The starting design is a 94-residue minibinder that rests side chains from three helices against a STAS/SEC14 domain-containing protein from Cytophagales. All structures and binding effects described here come from computed models of the complex, not from measurements.

Target sequence: MILIHKNGFCKAQYDPSTKTVRTQYIGIANVESITDLLRKVLEFSAKQPIRHMIANLTLMQGTFTGALDFFEKEFYPTMIKNGLETYAMAVSSDVFTHFAATQLKKKVGGKLEWQAFPSVEKAEQWTSSLVKL

Starting design: SLEAKRKRAEFLARMVEEVRGFLKELRAKTPPGSPNAEEKFRLLSQLEAKLDEMKRRLDDYLGGRRSIADYSNAEFVELFNQMAAIFFRFLALQ

A model of the two together, with the target as the first chain:
Amino acid sequence: MILIHKNGFCKAQYDPSTKTVRTQYIGIANVESITDLLRKVLEFSAKQPIRHMIANLTLMQGTFTGALDFFEKEFYPTMIKNGLETYAMAVSSDVFTHFAATQLKKKVGGKLEWQAFPSVEKAEQWTSSLVKL
Amino acid sequence: SLEAKRKRAEFLARMVEEVRGFLKELRAKTPPGSPNAEEKFRLLSQLEAKLDEMKRRLDDYLGGRRSIADYSNAEFVELFNQMAAIFFRFLALQ
């Protein structure tokens, strides 16, 4: 695994064998740290193929609603253009996170295979079923 | 900074109101007399009470009854965890 970026709240790592980026978020949601991390992922996507993403929000509390415009208007369009096929989000039972995930899925609107899961294990299983031919 | 703390409190206060609206939608999608409706309504009411407590604390900071210098998102971790436990039970009935 190759470290793309890390800050005090979150990190992003790349697996070149599966062309998968994994992000992890720990603690109270921080929109500025999320968007900072994901801009580094965007820069990386220009240099390495990223087909799949698995976002682990199971250790995050609160909401990422403040980042929804960033996801819709900046992150997903460029990532899809650069080859992103699937995005799996593992969410806890935090109601703020659930609300934000619901809103994000609506904004994606089928442009990407996008799915939320109650655990990282299920997100990994779903993504693994889609990695190969 | 004090400005950053105030912005975080204001943002969380707005999110409390958006989630309150989300809970109203969930309540509206639970027909009276449907399976588990009474328990679902009880859990939604508990979540609304937790949102009320969050909002009251945020209003104390934003209205100056408590110093914004003392504001930290960490204060709300336990409320987030309590609401997550309640919402987990709600989701199990869906």

Target F96, on a helix, is surrounded by binder M15, V16 and V19 from helix 1, L51 and M54 from helix 2, and F80 and M83 from helix 3. Nearby, binder helix 1 reaches target V95 and F99, and helix 3 meets V95 and H98. The binder also covers target loop residues, including I28, Q61 to T63, and S93.

## Variant 1: N73D/F88V

On binder helix 3, N73 lies against target I28 and F88 against target S93. With both replaced, predicted binding is weaker, and the starting design is kept. The variant cannot be placed reliably on the target, so its contacts offer no explanation.

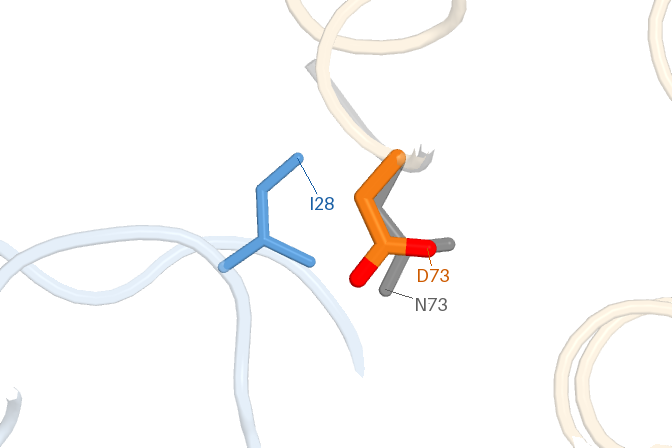
N73D beside target I28, with the old side chain in gray, the new one in orange and the target in blue. Here and below, any dashes link polar atoms that lie close in one sampled model; the text follows the consensus of the predictions, so the two can differ.

## Variant 2: M54A

Alanine replaces binder M54, which reaches from helix 2 to target F96. This is expected to reduce affinity sharply. No dependable pose emerges, but a methyl group is probably too short to fill the space methionine occupies beside the ring.

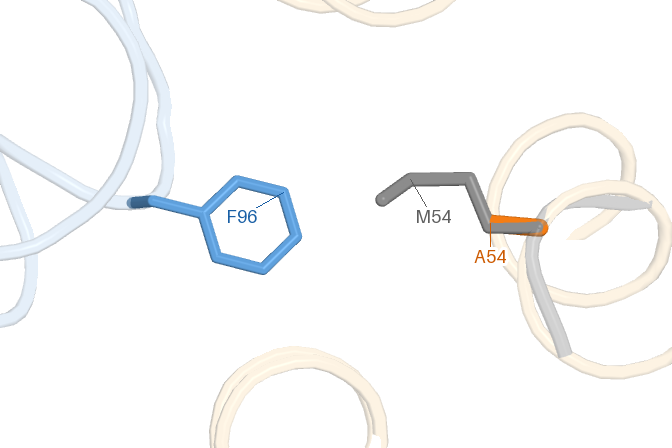
M54A and target F96, with the variant laid onto the earlier pose.

## Variant 3: M15Y/E18F

Aromatic residues replace two side chains of binder helix 1: M15, which touches target T63, T65 and F96, and E18, which touches target F99. Computed binding goes down steeply, and the binding mode is uncertain. The rings may crowd this surface, although their separate effects are unknown.

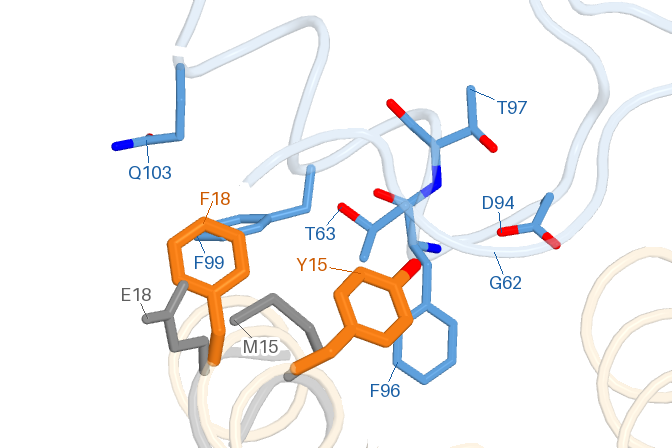
M15Y/E18F, overlaid on the earlier pose, near target T63, F96 and F99.

## Variant 4: V19F/F80N

Binder V19 contacts target V95 and F96, while binder F80 spans target I28, Q61, G62 and F96. Adding a ring at the first position and removing one at the second leaves predicted binding about the same, and the pair is not kept.

The binder shifts. Its F19 extends to target F99, and its N80 hydrogen-bonds to target D94 and the backbone of V95. These gains plausibly offset the lost packing around target I28.

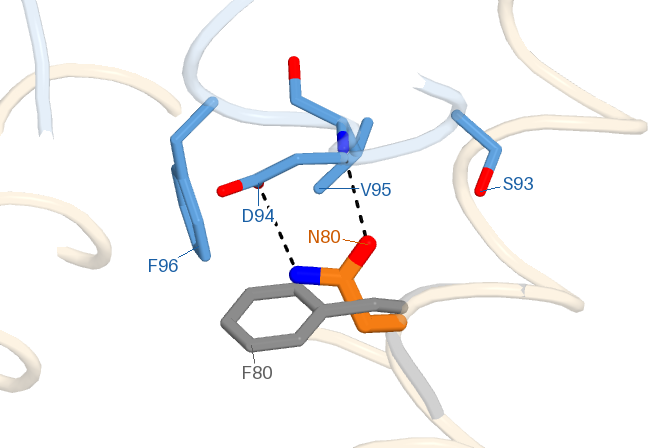
F80N with target S93 to F96, the old binder laid onto the new pose.

## Variant 5: F11E/F88K

Charged residues replace binder F11, which sits on target T63 and G66, and binder F88, which sits on target S93. The variant is predicted to bind much more tightly and becomes the best design so far.

Binder E11 has no stable partner on the target, and K88 still touches target S93. Elsewhere on helix 1, K7 gains a salt bridge to target E32 and E18 a hydrogen bond to target T65. Removing the ring at position 11 may let this helix settle differently, but neither substitution is tested alone.

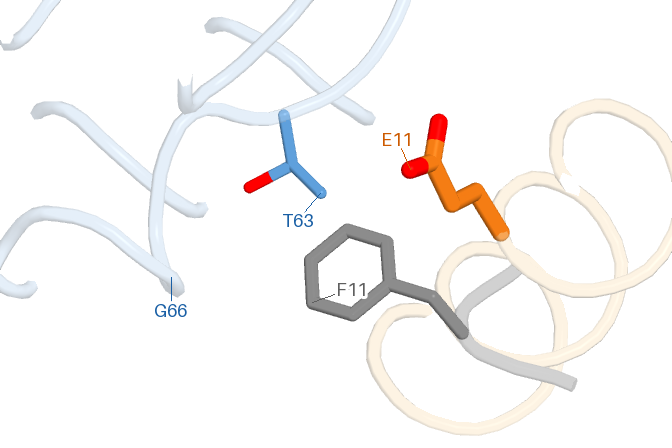
F11E next to target T63 and G66.

## Variant 6: F80L

Leucine replaces binder F80, whose ring links target I28, Q61 and G62 with F96. Predicted binding is far weaker than for variant 5. Of those partners L80 retains only F96, and the recently gained bonds to target E32 and T65 disappear. Leucine is hydrophobic but seems to lack the reach to cover the loops.

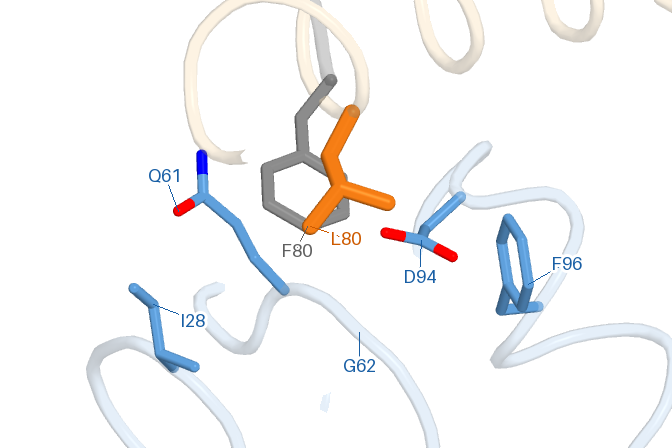
F80L among target I28, Q61, G62 and F96.

## Variant 7: F87L

The same exchange is made at binder F87, which rests on target V95 and H98. A large loss of affinity is expected, and the model finds no convincing pose. A branched side chain may fit this patch less well than a flat ring.

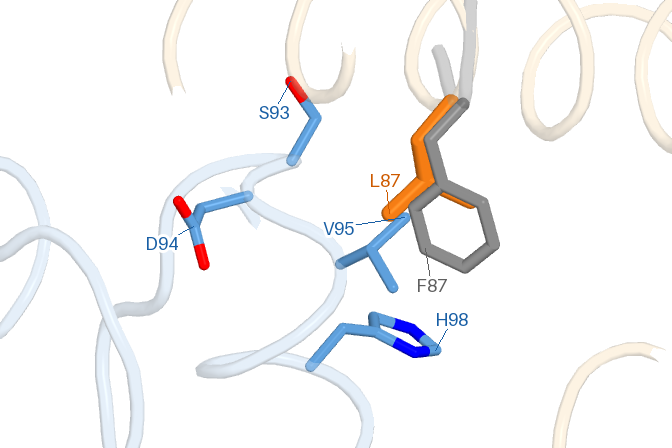
F87L beside target S93, V95 and H98.

## Variant 8: F80V/K88R

Valine replaces binder F80 between the target loops and F96, and arginine replaces binder K88 beside target S93. Computed binding falls a long way, leaving no trustworthy contacts to inspect. Given variant 6, the still shorter valine is the likelier cause, though arginine may contribute.

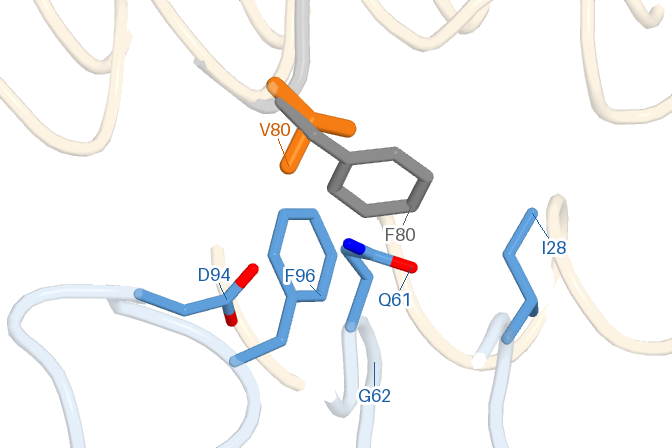
F80V near target I28, Q61, G62 and F96, with the variant superposed on the earlier pose.

## Variant 9: N73G/A84V

Binder N73 touches target I28, and the backbone of binder A84 hydrogen-bonds to target S93. With both substituted, the design is predicted to bind far more weakly.

G73 makes no lasting contact. V84 presses against target S93 and D94 without the backbone bond, and binder E18 loses its bond to target T65. Valine's bulk may hold helix 3 away from the loop, while glycine could loosen the helix itself.

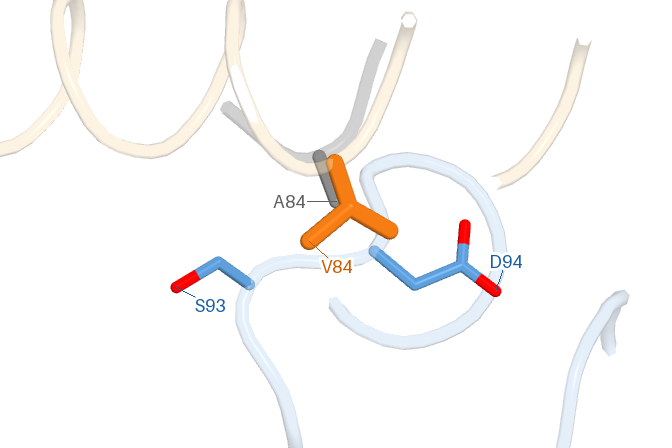
A84V against target S93 and D94.

## Variant 10: F22Y/V77T

Each substitution introduces a hydroxyl: at binder F22, which lies on target V95 and F99, and at binder V77, which has no consistent target contact in variant 5. Predicted binding is stronger, and both are carried forward.

Y22 keeps the ring's partners, T77 grazes target Q61, and binder N81 gains a hydrogen bond to that glutamine. The benefit may come from a more polar rim with the packing left intact.

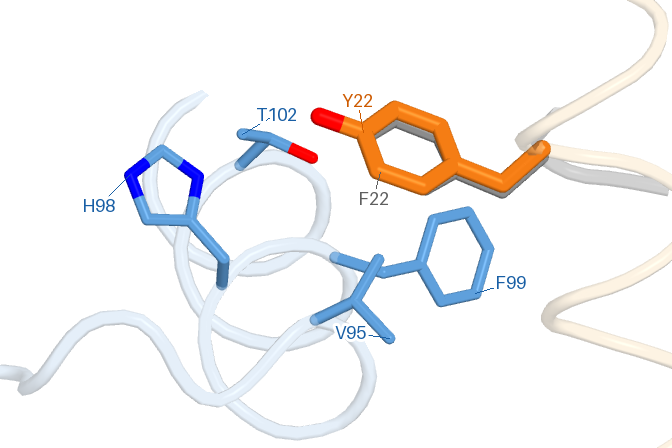
F22Y with target V95, H98, F99 and T102.

## Variant 11: Y22I/A84N

Isoleucine replaces binder Y22 over target V95 and F99, and asparagine replaces binder A84 at target S93. Relative to variant 10, this is expected to reduce affinity greatly. The pose is unresolved, so lost aromatic packing and crowding at position 84 both remain possible causes.

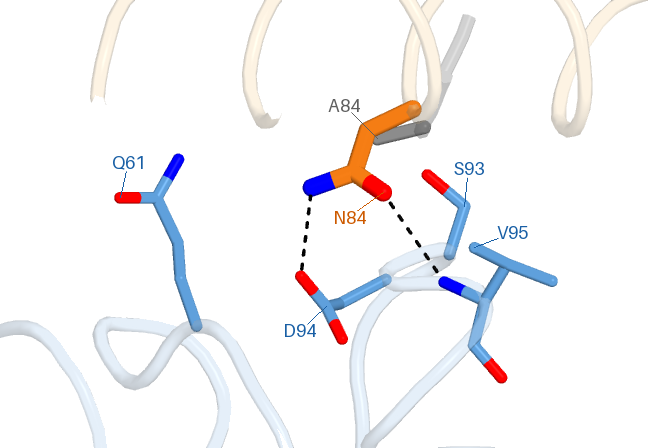
A84N near target Q61, S93, D94 and V95.

## Variant 12: F80Q

Binder F80, in contact with target I28, Q61, G62 and F96, becomes glutamine. Computed binding goes down markedly. Q80 only brushes F96, and binder L51 also loses hold of that ring. A new salt bridge from binder E25 to target K106 apparently cannot make up for looser central packing.

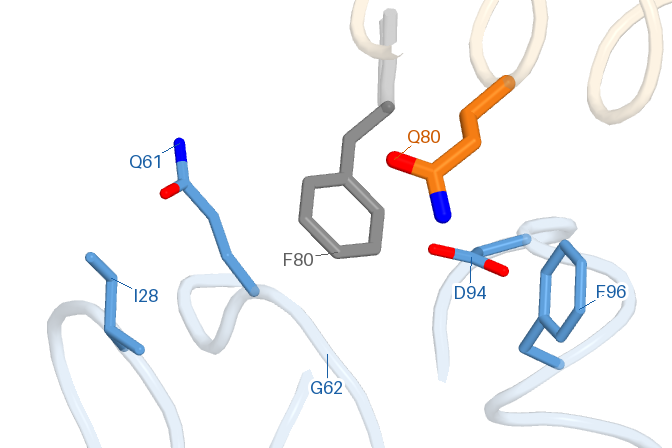
F80Q amid target I28, Q61, G62 and F96.

## Variant 13: F80L/F87L

Leucine replaces both binder F80, by target F96 and the loops, and binder F87, by target V95 and H98. Predicted binding is much weaker, with no reliable placement. This agrees with variants 6 and 7 and suggests that neither substitution compensates for the other.

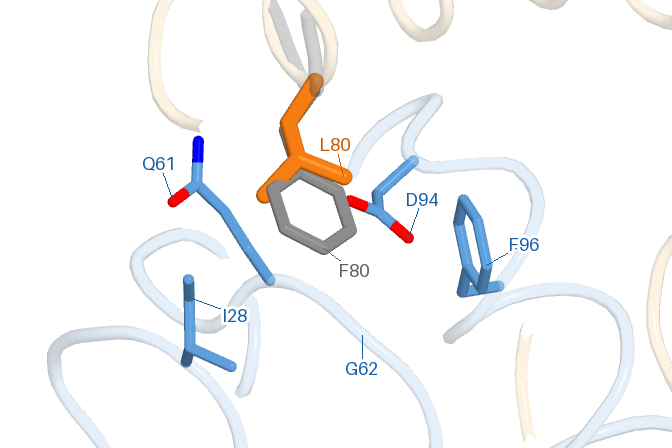
F80L with target I28, Q61, G62 and F96, the variant laid onto the earlier pose.

## Variant 14: V16H/F80S

Binder V16 only skims target F96 in the best design so far, whereas F80 packs against it and the neighboring loops. Making both polar is expected to cost a great deal of affinity.

H16 remains marginal, and S80 trades the ring's packing for a hydrogen bond to target D94. Binder N80 bonds to the same residue in variant 4 without an overall penalty, perhaps because a further backbone bond, F19 and a shifted pose accompany it.

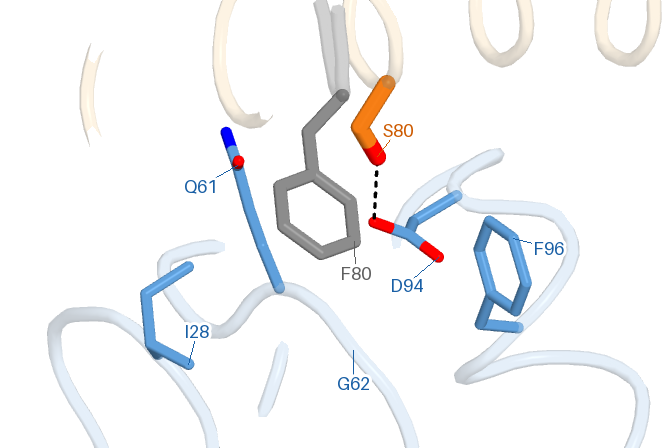
F80S with target I28, Q61, D94 and F96.

## Variant 15: L51F

Phenylalanine replaces L51, which meets target F96 from binder helix 2. Computed binding is essentially unchanged, so leucine stays. F51 touches target V95 as well as F96, but binder M54 loses its contact with F96, suggesting that the larger residue merely redistributes the packing.

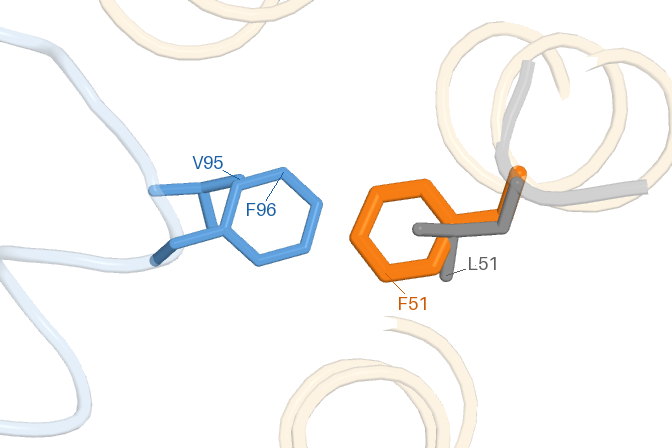
L51F beside target V95 and F96.

## Variant 16: N81H/F87H

Histidine replaces binder N81, hydrogen-bonded to target Q61, and binder F87, lying on target V95 and H98. Predicted to bind more tightly, this variant becomes the best design so far.

H81 makes no persistent contact. H87 preserves the packing and adds a hydrogen bond to the backbone of target S93, while binder E18 gains one to target T63. Unlike leucine, histidine offers a flat ring with polar nitrogens, which may suit position 87, although the gain belongs to the pair.

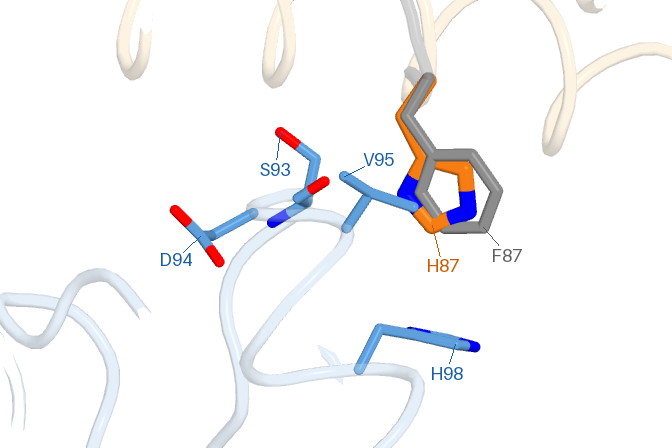
F87H with target S93, D94, V95 and H98.

## Variant 17: V19W/A84I

Larger residues replace binder V19, against target V95 and F96, and binder A84, bonded through its backbone to target S93. Computed binding drops far below that of variant 16, and no clear pose is found. Crowding is plausible at either site, particularly as both earlier variants that enlarge position 84 also fare badly.

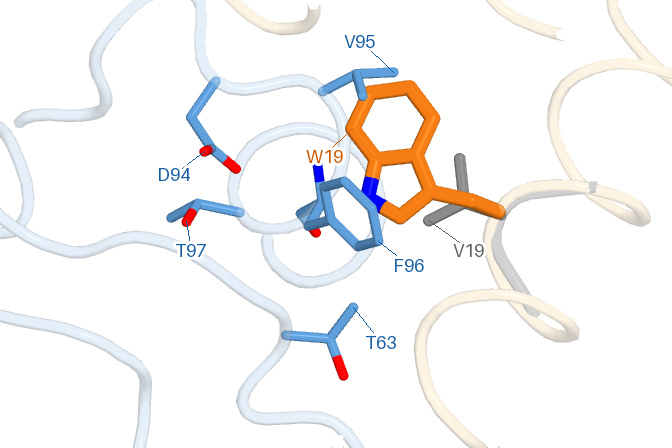
V19W near target T63, V95 and F96, with the variant overlaid on the earlier pose.

## Variant 18: N73E

Glutamate replaces binder N73 alongside target I28. The substitution is expected to enhance affinity and is carried forward.

E73 still lies against I28, and binder R8 gains a hydrogen bond to the backbone of target A29. Glutamate's longer chain may pack on the isoleucine while keeping its charge exposed. The shorter aspartate and glycine appear only in unfavorable double variants, which fits this reading without proving it.

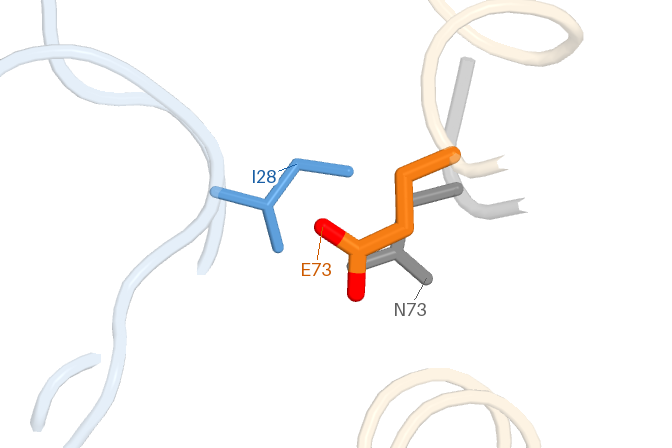
N73E next to target I28.

## Variant 19: M15E/Y22Q

Binder M15 now touches target I28, G62, T63 and F96, and binder Y22 covers target V95 and F99. With glutamate and glutamine in their places, predicted binding is far weaker.

E15 hydrogen-bonds to target T65 but releases I28 and G62, and Q22 keeps only target F99. Helix 1 also loses its polar links to target E32, A29 and T63. Partly burying a charge beside F96 is probably costly, as may be the loss of the tyrosine ring.

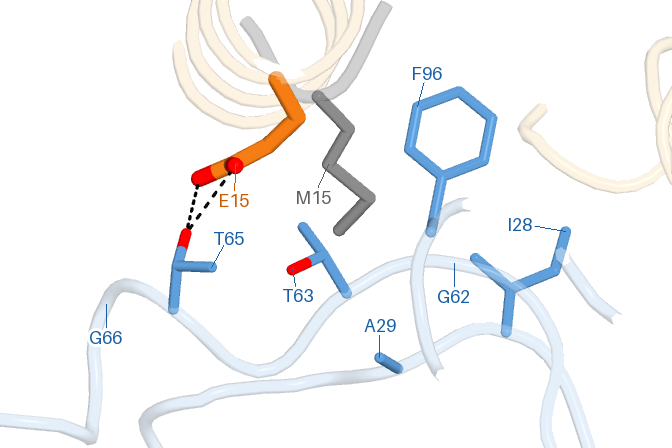
M15E among target I28, G62, T63, T65 and F96.

## The resulting design and the target's preferences

The best design overall is variant 18, which carries F11E/F22Y/N73E/V77T/N81H/F87H/F88K and is predicted to bind far more tightly than the start, in a confidently modelled pose.

Final sequence: SLEAKRKRAEELARMVEEVRGYLKELRAKTPPGSPNAEEKFRLLSQLEAKLDEMKRRLDDYLGGRRSIADYSEAEFTELFHQMAAIHKRFLALQ

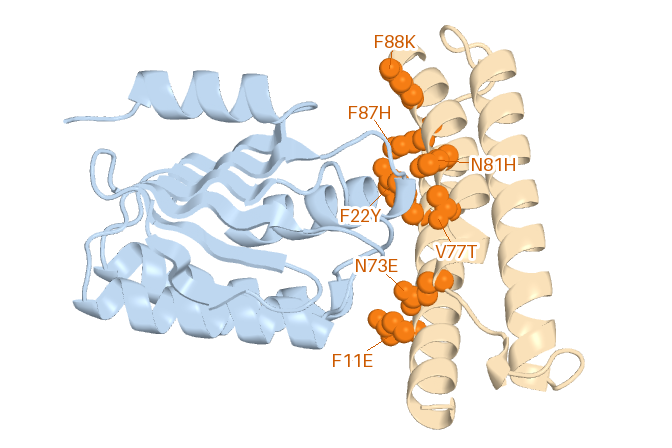
The final complex, with the target in pale blue, the binder in pale orange and side chains that differ from the start as orange spheres.

The predictions favor a hydrophobic enclosure for target F96, built from binder M15, V19, L51, M54, F80 and M83. Position 80 is best served by phenylalanine, which also reaches the target loops, and position 54 by a long nonpolar chain, while position 51 accepts leucine or phenylalanine. Over target V95, H98 and F99, rings are preferred at binder positions 22 and 87, and polar ones such as tyrosine and histidine fit well. Binder position 84 appears to need a small residue so that its backbone can reach target S93.

At the rim, the models favor charged binder residues: K7 facing target E32, R8 at the backbone of I28 and A29, E18 at T63 and T65, and E73 against I28, together with the E11/K88 pair. They argue against truncating binder M54, placing leucine at 80 or 87, or placing glutamine at 80. Less certainly, because the evidence comes from paired substitutions, they also disfavor enlarging A84, removing the ring at 22, and putting a charge or a bulky ring at 15.